Q: The target is an rRNA adenine dimethyltransferase family protein from Bacilli, possibly a single domain of it.

Target sequence: MMQKEVGDRLAAKPGTKEYGSLSIAIQYYTEVETVMAVPRTVFVPQPNVDSAIIRLLKRPKPVVEVTDETFFFEVVRASFAQRRKTLMNNLSNNLNGFPKDKELLDRILTEVGIDPKRRGETLSIEEFATLSNALVLHKLS

Starting minibinder, 75 residues: DIPEAFVKNEEELLQAIIKTVLNGLENGEKSAKLRIRAPSKKAKKKIIKNKVFKTFAKEAKEEGSNTVIITIDIN

Folding the sequences together gives this model.
């Protein structure tokens, strides 16, 4: 049992403020399930926050297949560099190991069906994997 | 004081990291340190090369023959 806010960050879905690099890294290796929410009103003395029961199961293999895990997590890190910025801005400014070429980046995003104006927090793990597998073909060795 | 975990394999590594992350989150921390103790120097080398280690360890500092201290970003 843990604070509900903590469980929400581990189990977070794309498009929520709890969703981030940590959420992706945990869910990549671990199946995360919210078993139940536990309202604070069931405790005496009553805590300041609600609780949750979270199940964490290590996956037999990662949830998605990626060509290069190190590069995949670098893409994720760069995509979340500034949450309010677009994916294009974050990747063009912050992605290490990839050419500084906005036109190439835009072409690749378009080819994989990801709008460059989206924020990184809206991308699913599957979308990040698809993106990283396309970008890795052009990474600087 | 840095929490310590004895780690023999990838499963135990992941569990120790998750526990460290959960404690840091509950305490409102932006990063957390974990002292990982391996059964041998060879086991430590395998752990440092392991993909889970590389994913979560923002920084790693070796400490003696069997131990590495990692910093995990939880921000």
């Amino acid at each position: 049992m843990m604070q509900k806010e903590v469980g929400d960050r581990l189990a977070a879905k794309p498009g929520t403020k709890e969703y981030g690099s940590l959420s992706i890294a945990i869910q990549y290796y671990t199946e995360v399930e919210t078993v139940m929410a536990v309202p604070r009103t069931v405790f005496v003395p009553q805590p300041n926050v609600d609780s949750a029961i979270i199940r964490l199961l290590k996956r037999p293999k990662p949830v998605v297949e990626v060509t290069d895990e190190t590069f995949f997590f670098e893409v994720v890190r760069a995509s979340f560099a500034q949450r309010r910025k677009t994916l294009m801005n974050n990747l063009s400014n912050n992605l290490n190991g990839f050419p500084k070429d906005k036109e190439l980046l835009d072409r690749i995003l378009t080819e994989v069906g990801i709008d460059p104006k989206r924020r990184g927090e809206t991308l699913s793990i599957e979308e990040f994997a698809t993106l990283s597998n396309a970008l890795v073909l052009h990474k600087l060795s | 004081d840095i929490p310590e975990a004895f780690v023999k394999n990838e499963e135990e590594l992941l569990q120790a990291i998750i526990k460290t992350v959960l404690n840091g989150l509950e305490n409102g921390e932006k990063s957390a340190k974990l002292r990982i103790r391996a059964p041998s120097k060879k086991a430590k080398k395998k752990i440092i090369k392991n993909k889970v280690f590389k994913t979560f360890a923002k920084e790693a500092k070796e400490e003696g023959s069997n131990t590495v201290i990692i910093t995990i970003d939880i921000n």

How does this design sit on the target?

A: Every structure and outcome here is a computational prediction, with no laboratory measurement behind it. Along the binder's helix 1, E10, E11 and L14 meet target K58, while V21, L22 and L25 cover a largely hydrophobic patch formed by target M2, V6, R9, L10 and L22. On the binder's helix 3, K51, V52, T55 and F56 surround target Y29. In the binder's terminal loop, I74 makes a backbone hydrogen bond to target R9.

Q: The first step combines E26→Q in helix 1, V52→K in helix 3 and N75→D in the terminal loop. What happens?

A: It ranks far worse, so the starting design remains the baseline. Binder E26 and N75 only graze the target, whereas V52 rests against target Y29. The variant has no reliable placement. A charge beside that ring may be responsible, but the three effects cannot be separated.

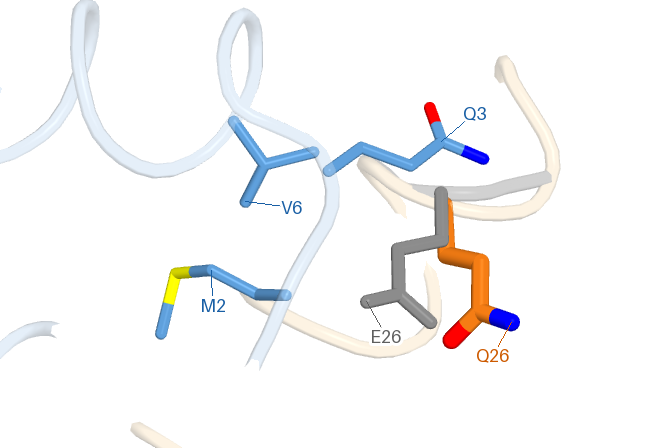
E26→Q is overlaid on the earlier pose, with the old side chain gray, the new one orange, and target M2, Q3 and V6 blue. In every panel, a dashed line is a polar contact in that particular model; the discussion ignores those that don't recur across predictions.

Q: What about E11→W in helix 1?

A: This replacement is predicted to weaken binding and is dropped. Glutamate lies against target K58, on a strand, while the tryptophan variant's position is uncertain. A bulky neutral ring probably suits that positive neighbor less than an acid does.

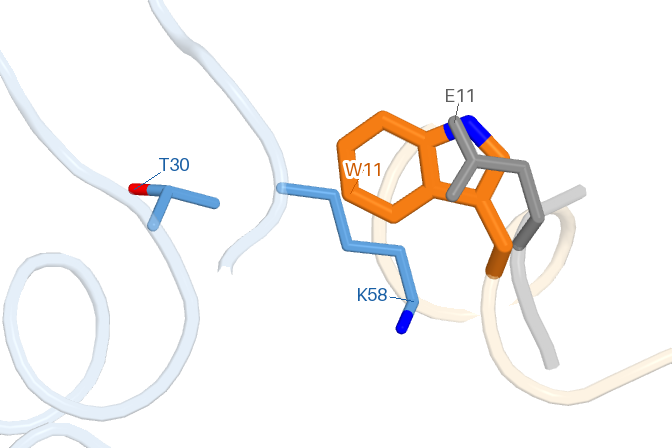
E11→W is shown with target T30 and K58.

Q: And V21→L, L25→E and T55→K together?

A: They rank far worse and are discarded. In the baseline, V21 touches target L22, L25 sits in the hydrophobic patch, and T55 hydrogen bonds to target Y29. No dependable arrangement emerges for the variant. Placing charges against largely nonpolar surfaces is a plausible cause, though no single replacement can be blamed.

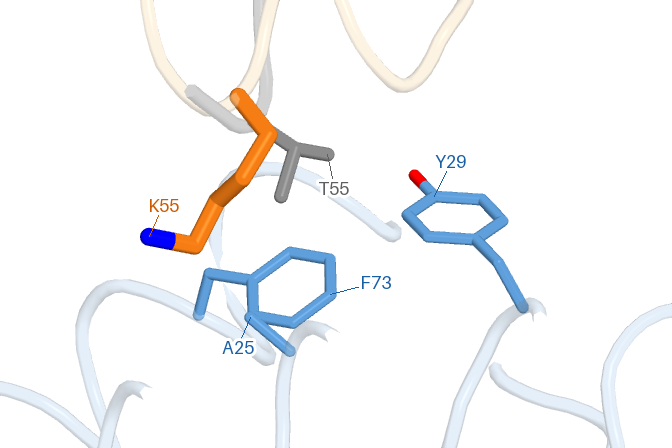
T55→K appears with target A25, Y29 and F73.

Q: How does E11→D fare?

A: The ranking is about the same, and E11 stays. The shorter acid keeps the contact with target K58 and adds a salt bridge, with no evident benefit.

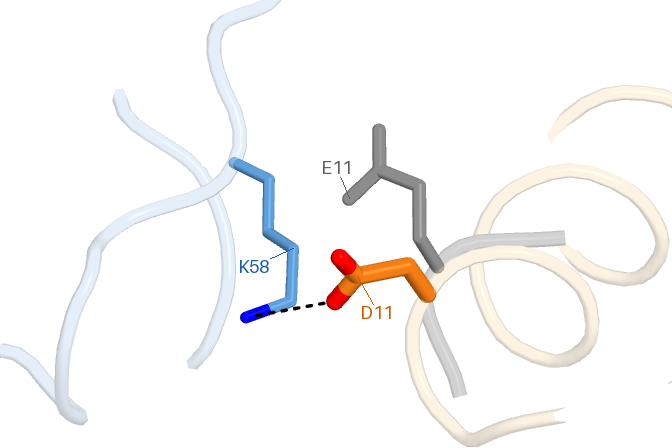
E11→D is drawn beside target K58.

Q: What does T55→L do alone?

A: It is expected to hurt, so threonine stays. T55 fits against target Y29 and F73 and hydrogen bonds to Y29. Leucine is larger and has no hydroxyl, and the variant cannot be placed with confidence. Either difference could matter, suggesting that a small polar side chain suits this spot.

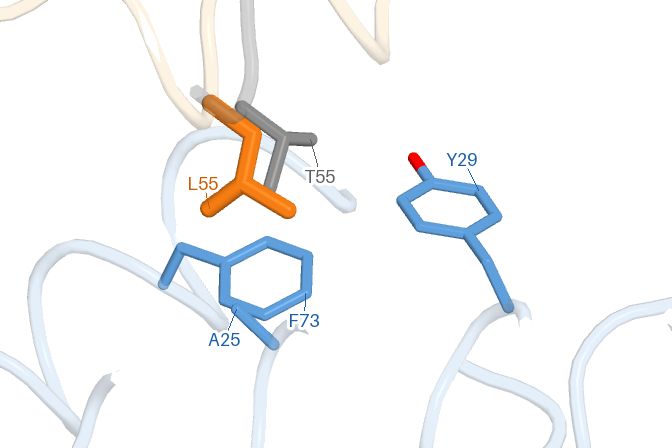
T55→L is shown with target A25, Y29 and F73.

Q: What comes of E10→F, L25→K and V52→W?

A: The combination ranks far worse, leaving the baseline unchanged. It removes an acid that forms a salt bridge with target K58, charges a hydrophobic contact near target R9, and adds bulk beside target Y29. Any of these might contribute, since the new contacts are unresolved.

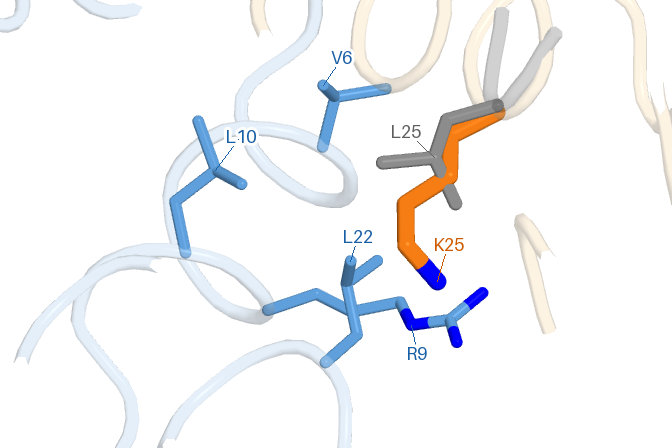
L25→K is overlaid on the earlier pose among target V6, R9, L10 and L22.

Q: How about K51→R in helix 3?

A: It ranks far better and becomes the baseline. Lysine makes a backbone hydrogen bond to target Y29 and touches target E69. Arginine keeps both, adds packing against target Y29 and P62, and forms a salt bridge with E69. Its broad, flat charged group seems able to pack and pair at once.

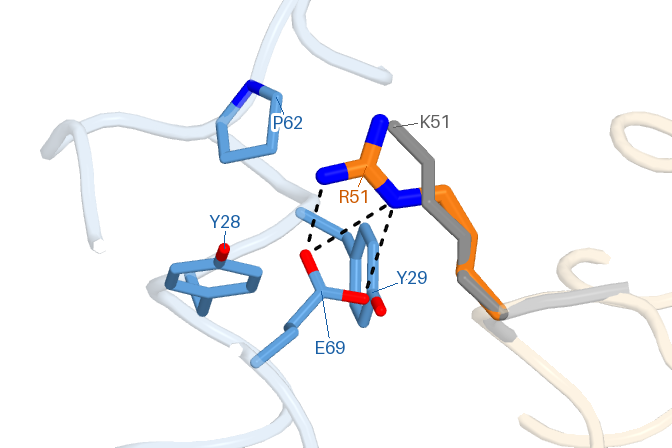
K51→R appears with target Y28, Y29, P62 and E69.

Q: And I74→L in the terminal loop?

A: This is predicted to strengthen binding greatly, and it joins R51 in the baseline. Position 74 keeps its backbone hydrogen bond to target R9 but loses the contact it has with target L22 in the R51 design. Elsewhere, binder L14 gains contact with target T30, and binder E26 hydrogen bonds to the backbone of target Q3. The benefit may therefore come from a subtle reseating of the binder.

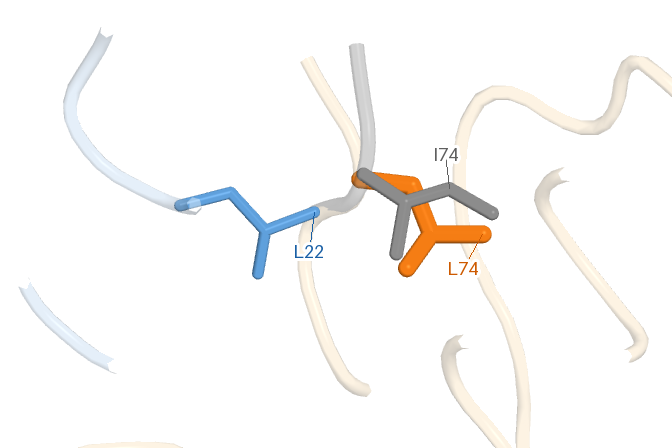
I74→L is drawn with target L22.

Q: What follows from L25→E, V52→I and F56→W?

A: They are expected to hurt badly, and none is kept. In the baseline, L25 covers target V6 and L22, V52 meets target Y29, and F56 lies across target A25, I26 and Y29. With no trustworthy pose for the variant, a buried charge and crowding around Y29 both remain possible explanations.

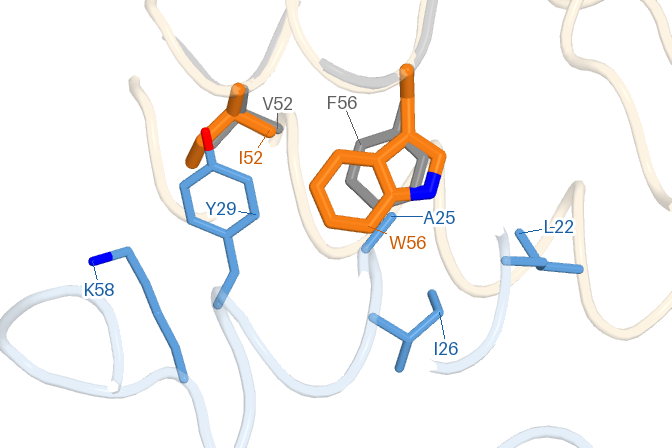
F56→W and V52→I are overlaid on the earlier pose with target L22, A25, I26, Y29 and K58.

Q: What does E11→D do on this baseline?

A: Again the ranking hardly moves, and the replacement is left out. Both acids touch target K58, and aspartate's added salt bridge brings no clear advantage.

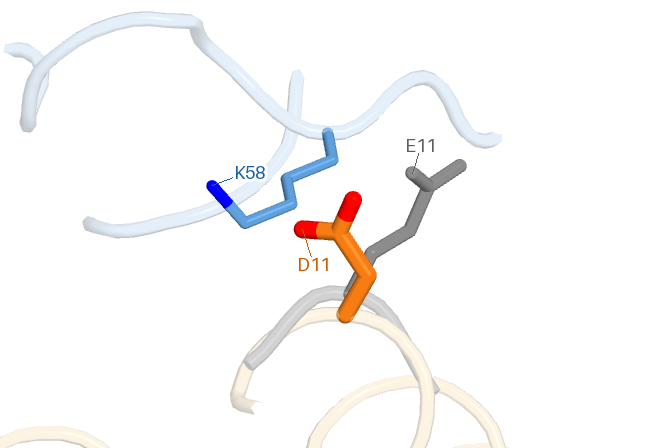
E11→D appears next to target K58.

Q: Suppose a step combines A16→I in helix 1 with L25→E and L74→I?

A: That ranks far worse and is set aside. Binder A16 has no consistent target contact, and the variant's contacts cannot be assigned. The step both undoes the favorable L74 and puts an acid where leucine meets target V6 and L22, so it says little about position 16.

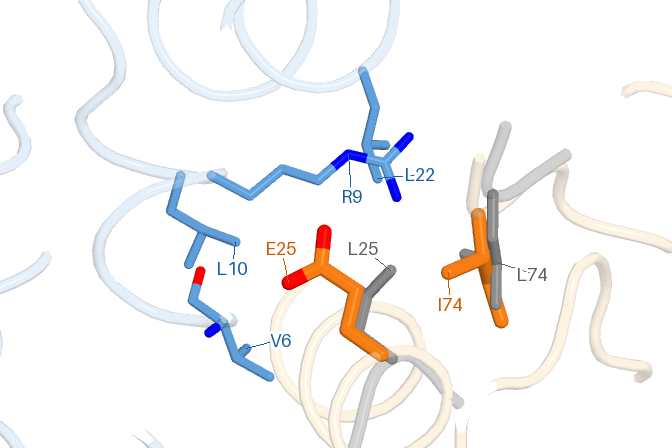
L25→E and L74→I are overlaid on the earlier pose with target V6, R9, L10 and L22.

Q: What about L25→I by itself?

A: It is predicted to weaken binding sharply, so leucine stays. Isoleucine still touches target V6 and L22 and also reaches R9. However, binder E26 loses its hydrogen bond to the target Q3 backbone and its contact with target V6, and binder N75 loses a backbone hydrogen bond to target R9. Branching closer to the backbone may disturb how these residues sit.

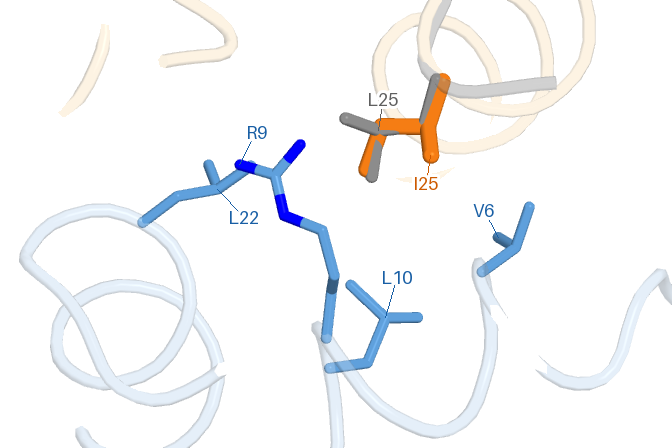
L25→I is shown among target V6, R9, L10 and L22.

Q: And L25→F?

A: Phenylalanine also ranks far worse and is not kept. It adds target R9 and L10 to leucine's contacts, while binder I18 reaches target T30 and binder F56 reaches target L22. Yet binder L14 leaves target T30, and binder E26 loses the same contacts as in the previous step. Shape apparently matters more here than extra hydrophobic surface.

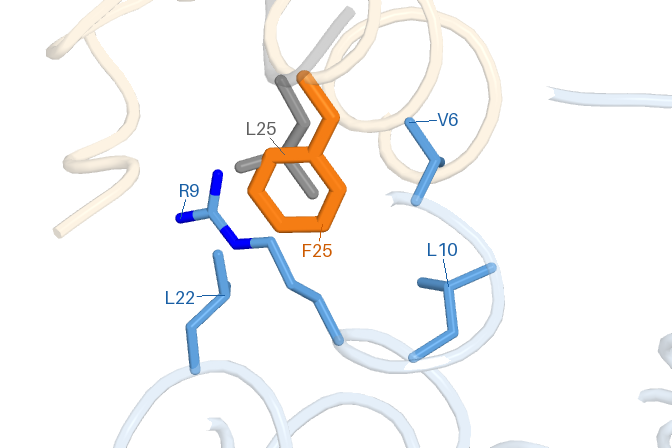
L25→F is drawn among target V6, R9, L10 and L22.

Q: How do E11→D, L22→I and R51→S fare together?

A: They rank better, and all three enter the baseline. D11 adds the salt bridge to target K58, and I22, in helix 1, keeps leucine's contacts with target M2 and L10. S51 gives up arginine's packing and salt bridge, but retains the backbone bond to target Y29 and adds hydrogen bonds to target Y29 and E69. Binder L14 loses contact with target T30. Serine's hydroxyl may compensate for the lost charge, but the gain belongs to the combination.

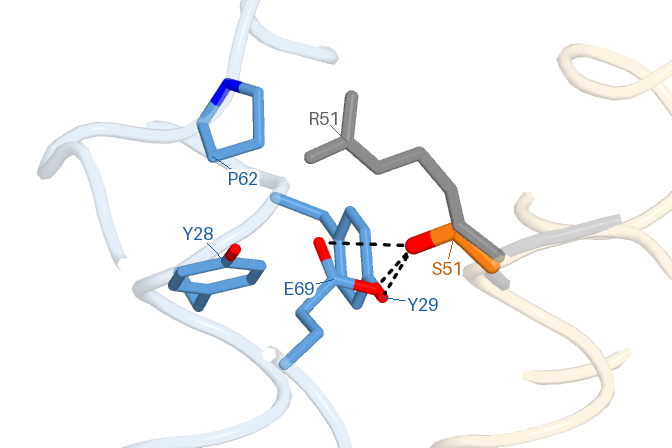
R51→S appears with target Y28, Y29, P62 and E69.

Q: What does D73→G in strand 4 change?

A: Predicted binding is essentially unchanged, and D73 stays. Either residue only brushes target L22, so the side chain probably contributes little.

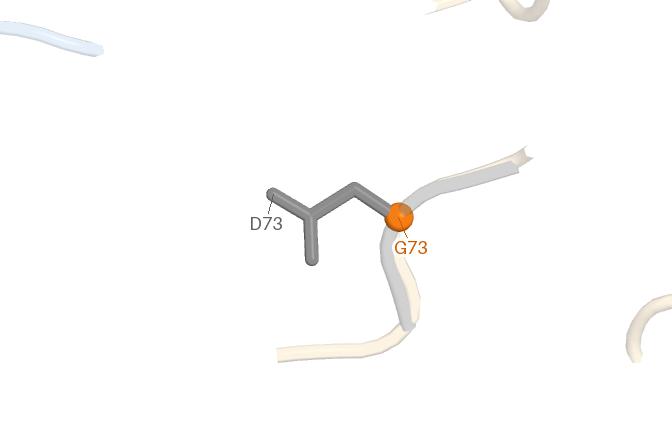
D73→G is shown with no target residue near enough to draw.

Q: And D11→E, with R35→K in strand 2 and K44→L in helix 2?

A: The variant ranks about level with the baseline, which stands. E11 touches target K58 without the salt bridge, consistent with the earlier swaps. Binder positions 35 and 44 make no lasting target contact before or after.

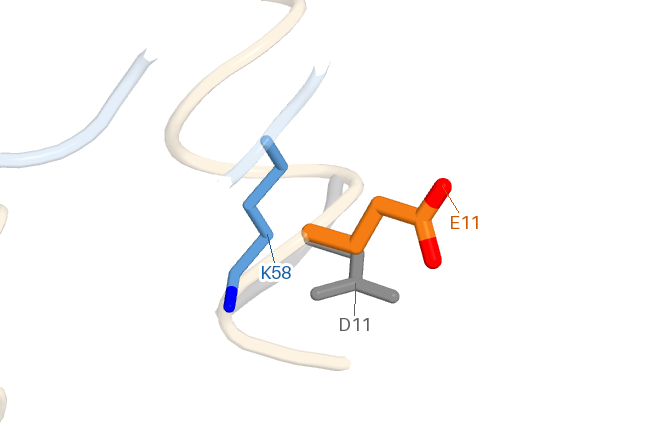
D11→E is drawn beside target K58.

Q: What happens with I22→V?

A: It makes little difference to the ranking, so I22 remains. The smaller valine keeps contact with target M2 but no longer reaches target L10, suggesting that this second contact is dispensable.

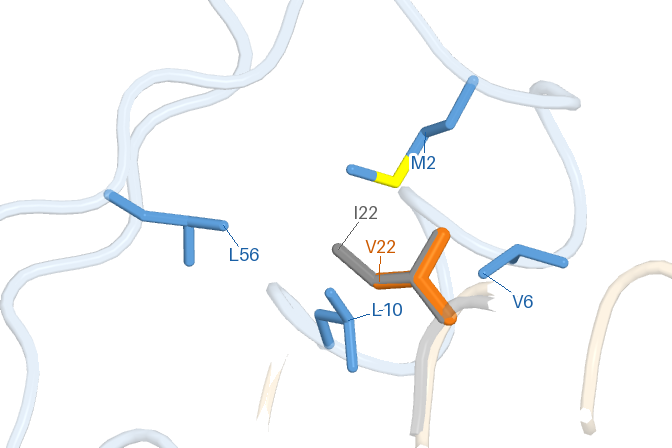
I22→V appears with target M2, V6, L10 and L56.

Q: Which design is best overall?

A: The one carrying E11→D, L22→I, K51→S and I74→L, which ranks far better than the start and has a confidently predicted interface.

Final sequence: DIPEAFVKNEDELLQAIIKTVINGLENGEKSAKLRIRAPSKKAKKKIIKNSVFKTFAKEAKEEGSNTVIITIDLN

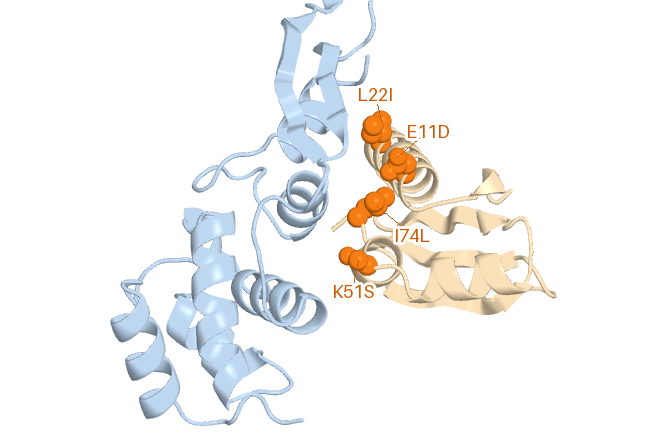
The whole final complex shows the target in pale blue and the binder in pale orange, with side chains that differ from the start as orange spheres.

Q: What does this target want from a binder?

A: On binder helix 1, the predictions favor acids at 10 and 11 facing target K58, with either aspartate or glutamate at 11, and nonpolar side chains at 14, 21, 22 and 25. Position 22 tolerates some variation, whereas 25 strongly prefers leucine, perhaps because it lets binder E26 hydrogen bond to target Q3.

Around target Y29, the favored designs keep V52, the small hydroxyl-bearing T55 and the aromatic F56. Binder position 51 does well with a side chain that bonds to target E69, either arginine or, in the combination tried, serine. At binder position 74, leucine is preferred to isoleucine, with the loop's backbone bonding to target R9.

The predictions argue against tryptophan at 11, leucine at 55, and isoleucine or phenylalanine at 25. Charges at 25, 52 or 55 and extra bulk at 52 or 56 also look best avoided, although that evidence comes only from combined replacements.